The target is a bacterial protein with a cupin type-2 domain. The binder, an antibody Fv, meets it at a site made mostly of loops, including the C-terminal end of the chain.

Target sequence: MAEEPRIIIPSEAPGRKTSGGGDLKFFLQKEDGLTCGTFTMQPGDRLSKNVMAHPGDELYYVLKGPAYCDLPDYDNKRVEIREGQAFLIPAGTKHIPNNIPGKREAVVFYMCTKWP

Starting Fv: VH: DVQLQESGPSLVKPSQTLSLTCSVTGDSVSNGFWSWIRKFPGNRLEYMGYVYYEGPTYYNPSLKSRISITRDTSKNQYYLDLNSVTTEDTATYYCANGGLQYWGQGTLVTVSA VL: DIVLTQSPATLSVTPGNSVSLSCRASQSVSKDLHWYQQKSHESPRLLIKAASIRLSGIPSRFSGSGSGTDFTLSINSVETEDFGMYFCQQSESRPWTFGGGTKLEIK

Predicted structure:
């Protein structure tokens, strides 16, 4: 079924609302845990009410930005990722993706090497 | 300062379900991901699986049909259930955080008739 | 599954001497290789993550090196508190696996 080339339209892709009110979409989910898609955050929101960490590496590429990511283990540093930039989150890193200081919708492509 | 503590029975009969609890302080089980590991006699360690902050799990394929890892966020605990045990499941069981930096003290479970 | 082979199985050393412990992976694990110490009746203690990153509170006599398939844990000037088991563990490919261990004992 998923073995043929196809165009994925994000609004039609499988997805869910995140605990912080964001829209999470899945473009690819492999049995080995490789997962990618997009997430969307409105101004003022954080993606999850929980602190995130993954057993695999995660890469963000900002499609519509800026987006932000807080790093609890780095003195809660807030990293700004501008449109067209990538952000690497190594396995096990606590992180909080957000749009708290943002003034417009943020759209981020994500890839995680192990999810769940 | 994260601390984990295993609890549960030390003796389980063959064919029964082994059930263990991990109590966590200093962090929330709703953050990150949380692991179970076991150590067999003879110093062989096996990674059993984890539960994710939003509930999804990963299980070692060697255990997939027998293992369940769950959590209770209101008690800040997570659990291991291992069904249909045999004497080969005799081991010291550890809970640990996702990065395997903070481990419980370990609890020996003997499977014996 | 990725097999981690640790050598030697047992290493006898006089305190004050230096040692190296080997871990070899059956396929590349990049830098996703971690070292643990386990003393009798204790849980494993993470010493080195990602091949070479020493955790806070770990003495500077411990160091790790390697990438790909060949990894080394070095202990300069072994102290009596260092005796016990040492395990490597890979997190590159699930299921995550541990080596069989090296026992460090007093000569």
């Amino acid at each position: 079924m998923a073995e043929e080339p196809r165009i994925i339209i994000p609004s039609e892709a499988p997805g869910r609302k995140t605990s912080g009110g964001g829209d999470l979409k899945f473009f690819l989910q492999k049995e080995d845990g490789l997962t990618c898609g997009t997430f969307t955050m409105q101004p003022g929101d954080r993606l999850s009410k929980n602190v995130m960490a993954h057993p695999g590496d995660e890469l963000y590429y900002v499609l519509k930005g800026p987006a932000y990511c807080d790093l609890p283990d780095y003195d809660n540093k807030r990293v700004e990722i501008r449109e067209g930039q990538a952000f690497l989150i190594p396995a096990g890193t606590k992180h909080i993706p957000n749009n708290i200081p943002g003034k417009r919708e943020a759209v981020v492509f994500y890839m995680c090497t192990k999810w769940p | 300062d994260v601390q984990l503590q295993e609890s549960g029975p030390s003796l389980v009969k063959p064919s029964q379900t082994l059930s263990l609890t991990c109590s966590v302080t200093g962090d929330s089980v709703s953050n990150g991901f949380w692991s179970w590991i076991r150590k067999f006699p003879g110093n062989r360690l096996e990674y059993m699986g984890y539960v994710y902050y939003e509930g999804p799990t990963y299980y070692n394929p060697s255990l997939k049909s027998r293992i369940s890892i769950t959590r209770d966020t209101s008690k800040n605990q997570y659990y291991l259930d291992l069904n249909s045990v045999t004497t080969e499941d005799t081991a010291t069981y550890y809970c640990a955080n996702g990065g395997l930096q903070y481990w419980g003290q370990g609890t020996l479970v003997t499977v014996s008739a | 599954d990725i097999v981690l082979t640790q050598s030697p199985a047992t290493l006898s050393v006089t305190p004050g001497n230096s040692v190296s412990l080997s871990c070899r992976a059956s396929q590349s694990v990049s830098k996703d290789l971690h070292w643990y110490q386990q003393k009798s009746h204790e849980s494993p203690r993470l010493l080195i993550k990602a091949a070479s990153i020493r955790l806070s509170g770990i003495p500077s006599r411990f160091s790790g090196s390697g990438s790909g398939t060949d990894f080394t844990l070095s202990i300069n000037s072994v102290e009596t508190e260092d005796f016990g088991m040492y395990f490597c563990q890979q997190s590159e490919s699930r299921p995550w696996t541990f080596g069989g261990g090296t026992k460090l004992e007093i000569k």

Residues are numbered sequentially along each chain, not by an antibody scheme. Every structure and every change in binding described here is a computational prediction, and none has been checked by experiment.

In the starting model, heavy CDR-H1 and CDR-H2 lie along target V51 to P55. Heavy F33, Y50 and Y52 and light W96 gather around target P55, while light CDR-L3 reaches target D32, K114 and P116. Salt bridges join heavy D27 to target K94 and heavy E54 to target R16. This design is the first reference, and each variant is built on, and compared with, the reference current at the time.

## Variant 1: heavy Y53

Heavy Y53->F leaves the Fv a much weaker predicted binder. The tyrosine, in CDR-H2, rests against target M52 and H54. Only its hydroxyl is removed, yet the variant cannot be placed reliably on the target, and the old contacts do not explain so large an effect.

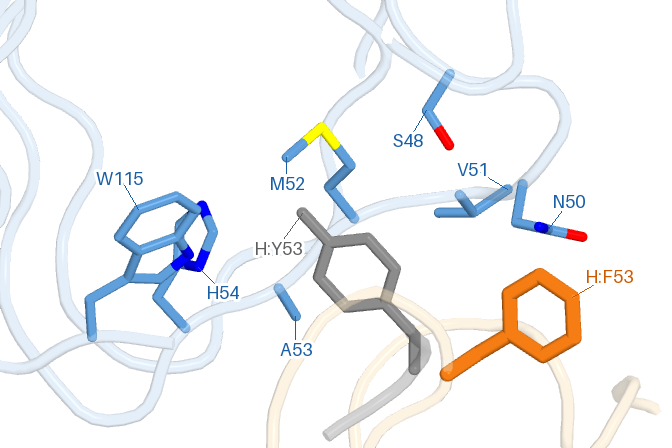
Heavy Y53->F near target M52 and H54, with the old side chain gray, the new one orange and target residues blue. Only one of the repeated predictions is pictured each time, with dashes for its possible hydrogen bonds; the description keeps to bonds found in a majority of the models.

## Variant 2: heavy P56

With heavy P56->L, predicted affinity worsens. This CDR-H2 proline sits against target P116, and the leucine variant has no dependable pose. Proline restricts the backbone, so its loss may unsettle the loop as it stands in the starting design, which remains the reference.

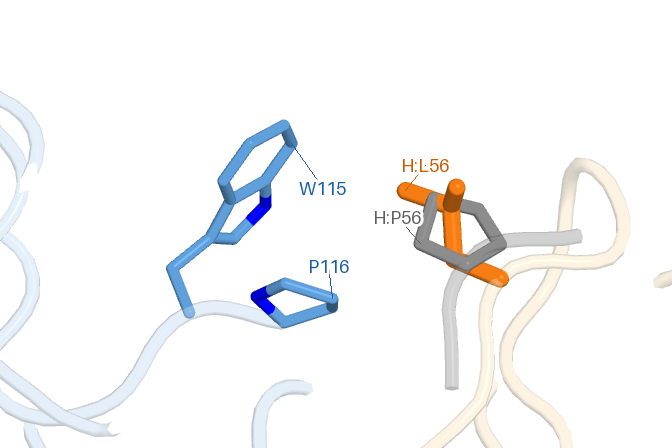
Heavy P56->L beside target W115 and P116.

## Variant 3: heavy Y52 and Y53

Set against the reference, heavy Y52->D + Y53->F proves superior in modelled binding. Heavy Y52 hydrogen-bonds to target H54 and lies against H54, P55 and W115, whereas the aspartate merely grazes target P116. Heavy F53 keeps target M52 and H54, adds A53, and makes a backbone hydrogen bond to N50. The salt bridge from heavy E54 to target R16 is lost.

Since Y53->F alone fares badly, the aspartate is what makes it workable, perhaps because a smaller neighbor lets the loop resettle. Y52->D is not tested alone, so we cannot say what the phenylalanine adds. The pair becomes the reference.

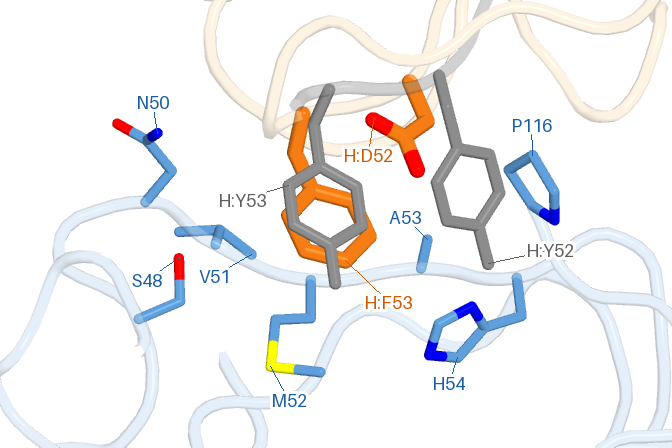
Heavy Y52->D + Y53->F with target N50, M52, A53, H54 and P116.

## Variant 4: heavy P56 again

For heavy P56->L on this new background, the computed result is a gain in binding. Leucine lies against target P116, as proline does, and light R94 trades a hydrogen bond to the backbone of target P116 for one to that of D32. The same substitution loses in variant 2, so its effect depends on heavy 52 and 53. Possibly the altered loop accommodates a larger, more flexible side chain. Heavy L56 is carried forward.

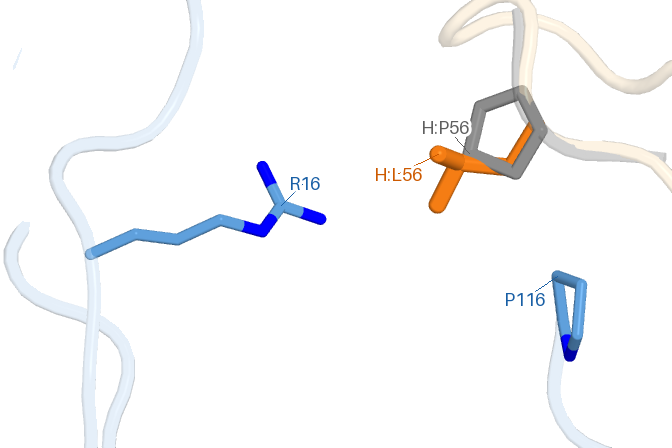
Heavy P56->L with target R16 and P116.

## Variant 5: heavy N31 and F53

Heavy N31->D + F53->D is predicted to make a weaker binder. In CDR-H1, D31 keeps the asparagine's packing against target V51 and its hydrogen bond to that residue's backbone. Heavy D53 retains target N50 and M52 but loses H54, while light R94 regains its bond to the target P116 backbone. The missing ring is a plausible cause, though this pair cannot separate it from the added charges.

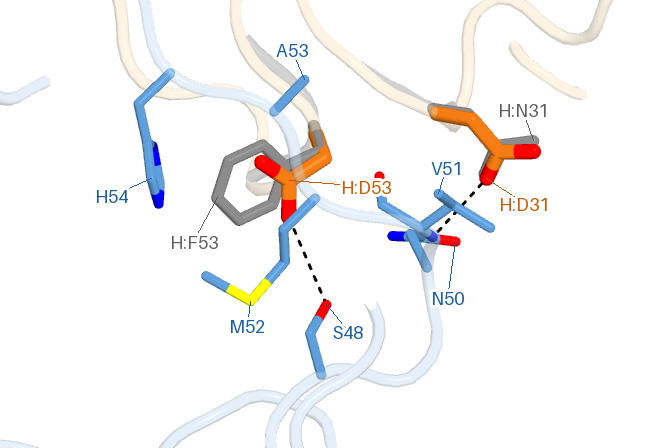
Heavy N31->D + F53->D along target N50, V51, M52 and H54.

## Variant 6: heavy F33

After heavy F33->V, expected affinity falls sharply. The CDR-H1 phenylalanine spans target A53, H54 and P55, and with valine no reliable complex emerges. A short, branched side chain probably cannot cover that stretch.

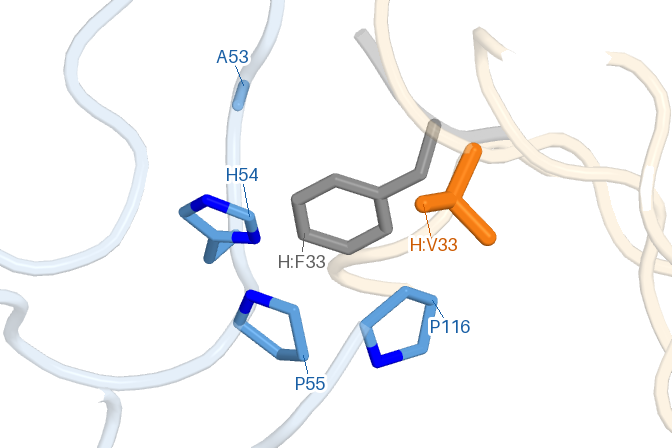
Heavy F33->V facing target A53, H54, P55 and P116.

## Variant 7: heavy F53

Compared with the reference, heavy F53->R is far inferior in predicted binding. The ring that covers target M52 and H54 gives way to a long, charged side chain, and the model finds no convincing pose. That surface may be a poor place to bury a charge.

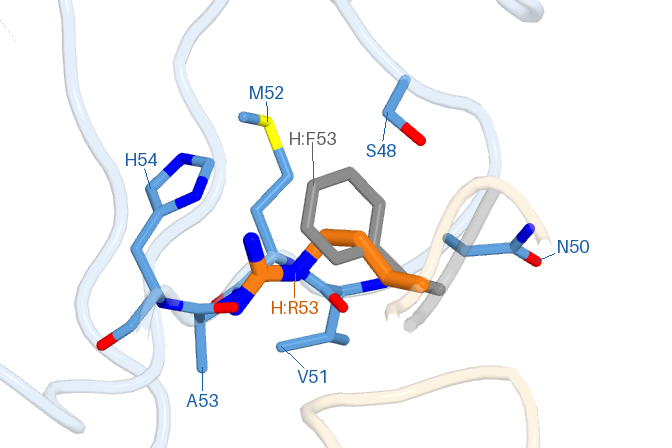
Heavy F53->R, laid onto the earlier design's pose, near target N50, M52 and H54.

## Variant 8: heavy E54

For heavy E54->Y, the prediction is a large loss of binding. This CDR-H2 glutamate only brushes target R16 in the reference, yet the variant has no trustworthy placement. So slight a contact does not explain the loss, which might reflect the missing charge or the added bulk.

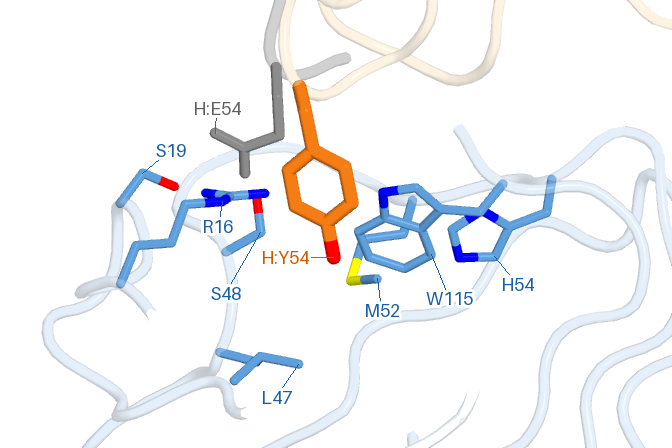
Heavy E54->Y, overlaid on the earlier design's pose, among target R16, S19, S48 and W115.

## Variant 9: heavy F53 again

Heavy F53->W gives a weaker binder in the model. Tryptophan preserves the contacts with target N50, M52 and H54 and also reaches A53 and P116. Heavy S30 gains packing against target N50, and heavy E54 a hydrogen bond to the target S19 backbone.

However, heavy F33 loses target A53 and H54 while picking up P116, and heavy Y50 loses target P55. The larger ring seems to win its contacts at the expense of the neighboring aromatics.

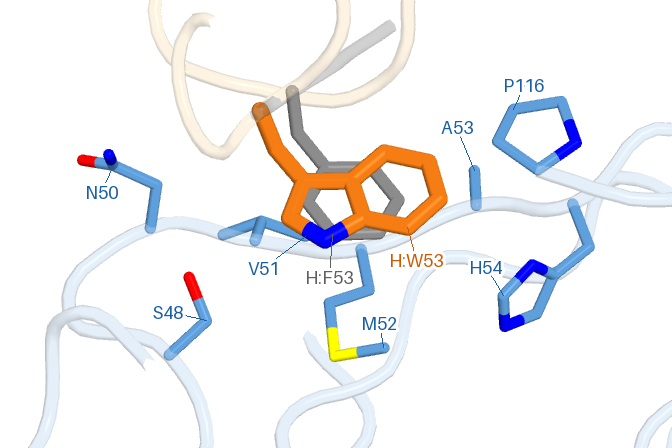
Heavy F53->W with target M52, A53, H54 and P116.

## Variant 10: heavy E54 again

With heavy E54->L, computed affinity drops steeply. The glutamate's glancing contact with target R16 is all we have to go on, because the variant cannot be positioned with confidence. Leucine and tyrosine both fare badly, which suggests that the carboxylate matters more than that contact implies.

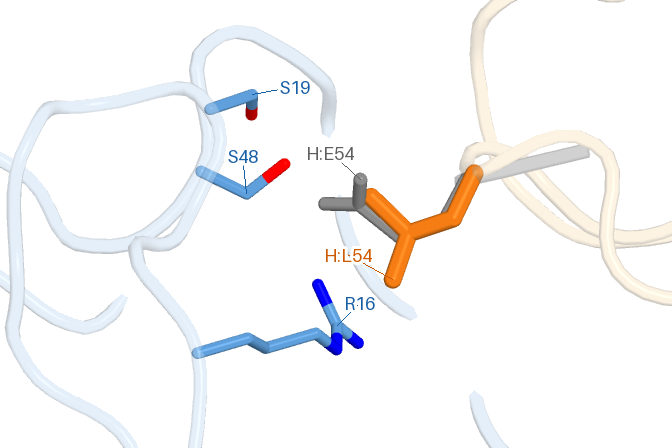
Heavy E54->L, superposed on the earlier design's pose, near target R16, S19 and S48.

## Variant 11: heavy N31

Against the reference, heavy N31->T comes out superior in predicted binding. Threonine gives up the asparagine's hydrogen bond to the target V51 backbone, stays packed against V51, and adds contact with target K94, the salt-bridge partner of heavy D27. Its methyl group may suit the valine and the aliphatic part of the lysine better than an amide does. Heavy T31 joins D52, F53 and L56 in the reference.

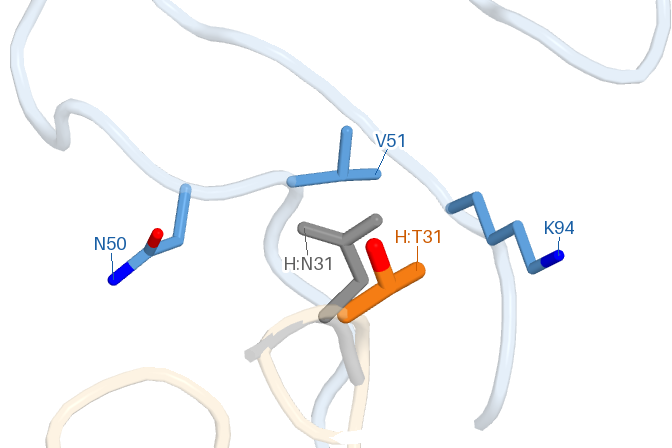
Heavy N31->T beside target N50, V51 and K94.

## Variant 12: back to heavy F53

For heavy F53->D alone, the modelled result is a large loss of binding. As in variant 5, aspartate keeps the backbone hydrogen bond to target N50 and the contact with M52, but loses H54. Light R94 also loses its hydrogen bond to the target W115 backbone. With the substitution now isolated, the case for a ring over target H54 is stronger.

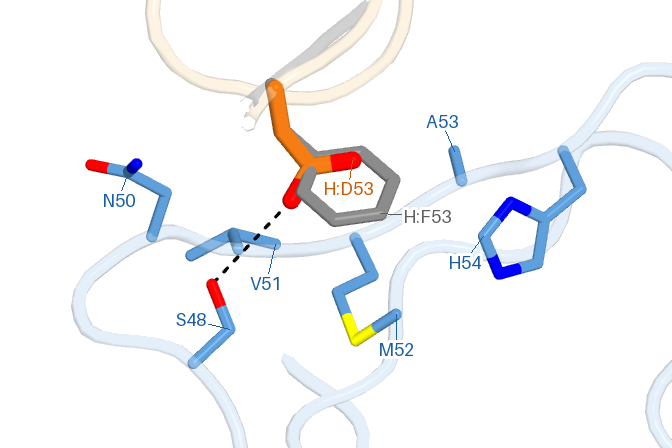
Heavy F53->D against target N50, M52 and H54.

## Variant 13: heavy F33 again

Heavy F33->Y is expected to leave a much weaker binder. The ring still covers target A53, H54 and P55, and heavy D52 gains contact with target P116. But hydrogen bonds to the target backbone disappear, from heavy Y50 to P116 and from light R94 to D32. Making room for the hydroxyl may shift the Fv enough to break them.

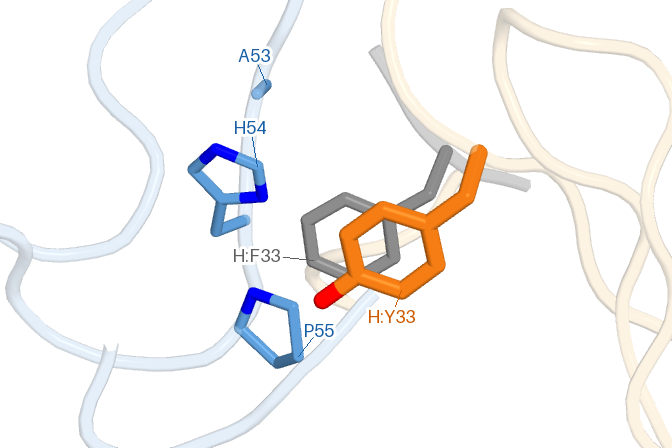
Heavy F33->Y over target A53, H54 and P55.

## Variant 14: heavy S30

With heavy S30->V, predicted affinity is roughly maintained. The CDR-H1 serine skims target N50 and V51, while valine makes fuller contact with N50. That contact brings no evident benefit, and the reference keeps serine.

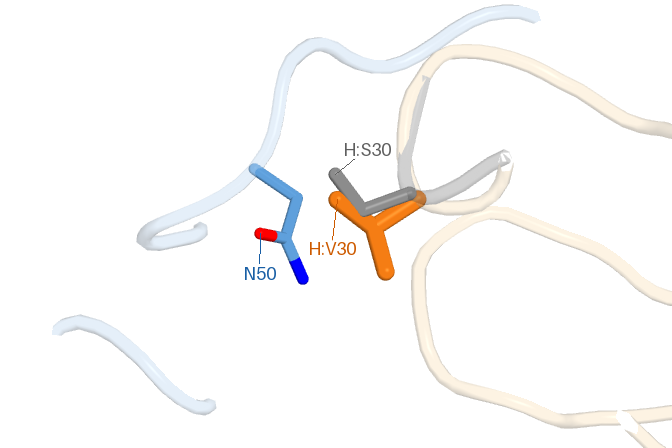
Heavy S30->V next to target N50.

## Variant 15: heavy D27

Set beside the reference, heavy D27->L is far inferior in computed binding. Leucine cannot replace this CDR-H1 aspartate's salt bridge to target K94, and the variant yields no reliable pose. The charge pair probably anchors the loop.

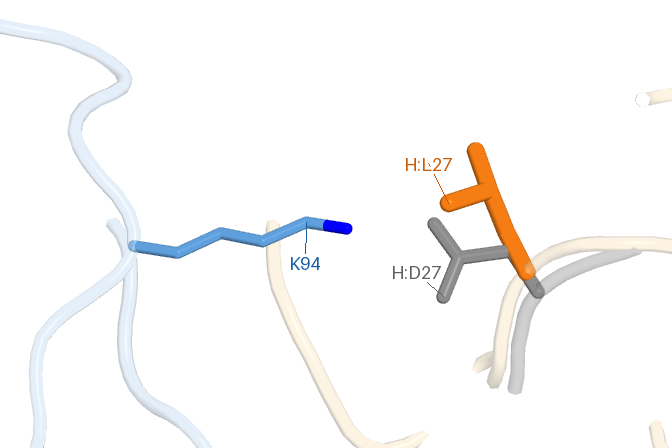
Heavy D27->L, laid onto the earlier design's pose, opposite target K94.

## Variant 16: heavy F53 revisited

For heavy F53->T, the calculation gives a large loss of binding relative to the reference. No dependable complex is found. Threonine is presumably too short to cover target M52 and H54 as the ring does, so removing the ring is costly even without adding a charge.

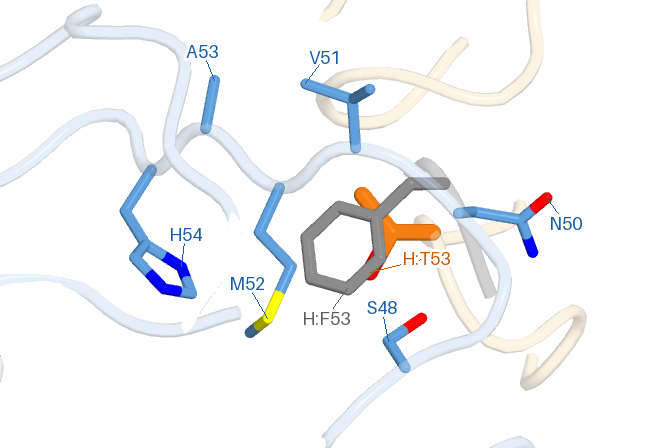
Heavy F53->T near target N50, M52 and H54.

## The resulting design

The best design is variant 11, which carries heavy N31->T + Y52->D + Y53->F + P56->L with the light chain unchanged. It is predicted to bind far better than the start, and its interface is modelled with confidence.

Final Fv: VH: DVQLQESGPSLVKPSQTLSLTCSVTGDSVSTGFWSWIRKFPGNRLEYMGYVDFEGLTYYNPSLKSRISITRDTSKNQYYLDLNSVTTEDTATYYCANGGLQYWGQGTLVTVSA VL: DIVLTQSPATLSVTPGNSVSLSCRASQSVSKDLHWYQQKSHESPRLLIKAASIRLSGIPSRFSGSGSGTDFTLSINSVETEDFGMYFCQQSESRPWTFGGGTKLEIK

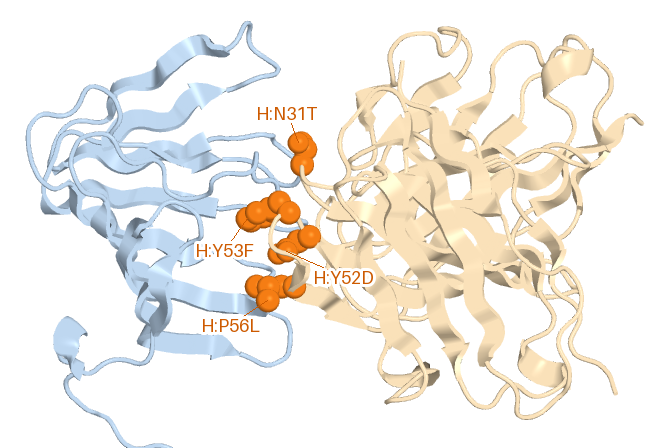
The whole final complex, with the target pale blue, the binder pale orange and the side chains that differ from the start as orange spheres.

## What this target wants

The predictions favor closely fitted aromatic rings over target M52 to P55. Phenylalanine does best at heavy 33, ahead of both valine and tyrosine. At heavy 53, with aspartate at 52, phenylalanine beats the smaller, charged and larger replacements tried. Leucine at heavy 56, against target P116, is favored only once those two CDR-H2 substitutions are present, so this loop is best judged as a unit.

Around that core, the models prefer acidic side chains at heavy 27, paired with target K94, and heavy 54, which hydrogen-bonds to target S19 and S48 in the final complex. Threonine suits heavy 31, against target V51 and K94, while heavy 30 accepts serine or valine. Heavy Y50 and light W96 rest on target P55, and light E92, S93 and R94 together engage target D32, K114 and W115, although no variant tests these binder positions.

The predictions argue against replacing the acids at heavy 27 and 54 with hydrophobic residues, resizing either phenylalanine, or adding contacts at the cost of the existing ring packing and hydrogen bonds to the target backbone.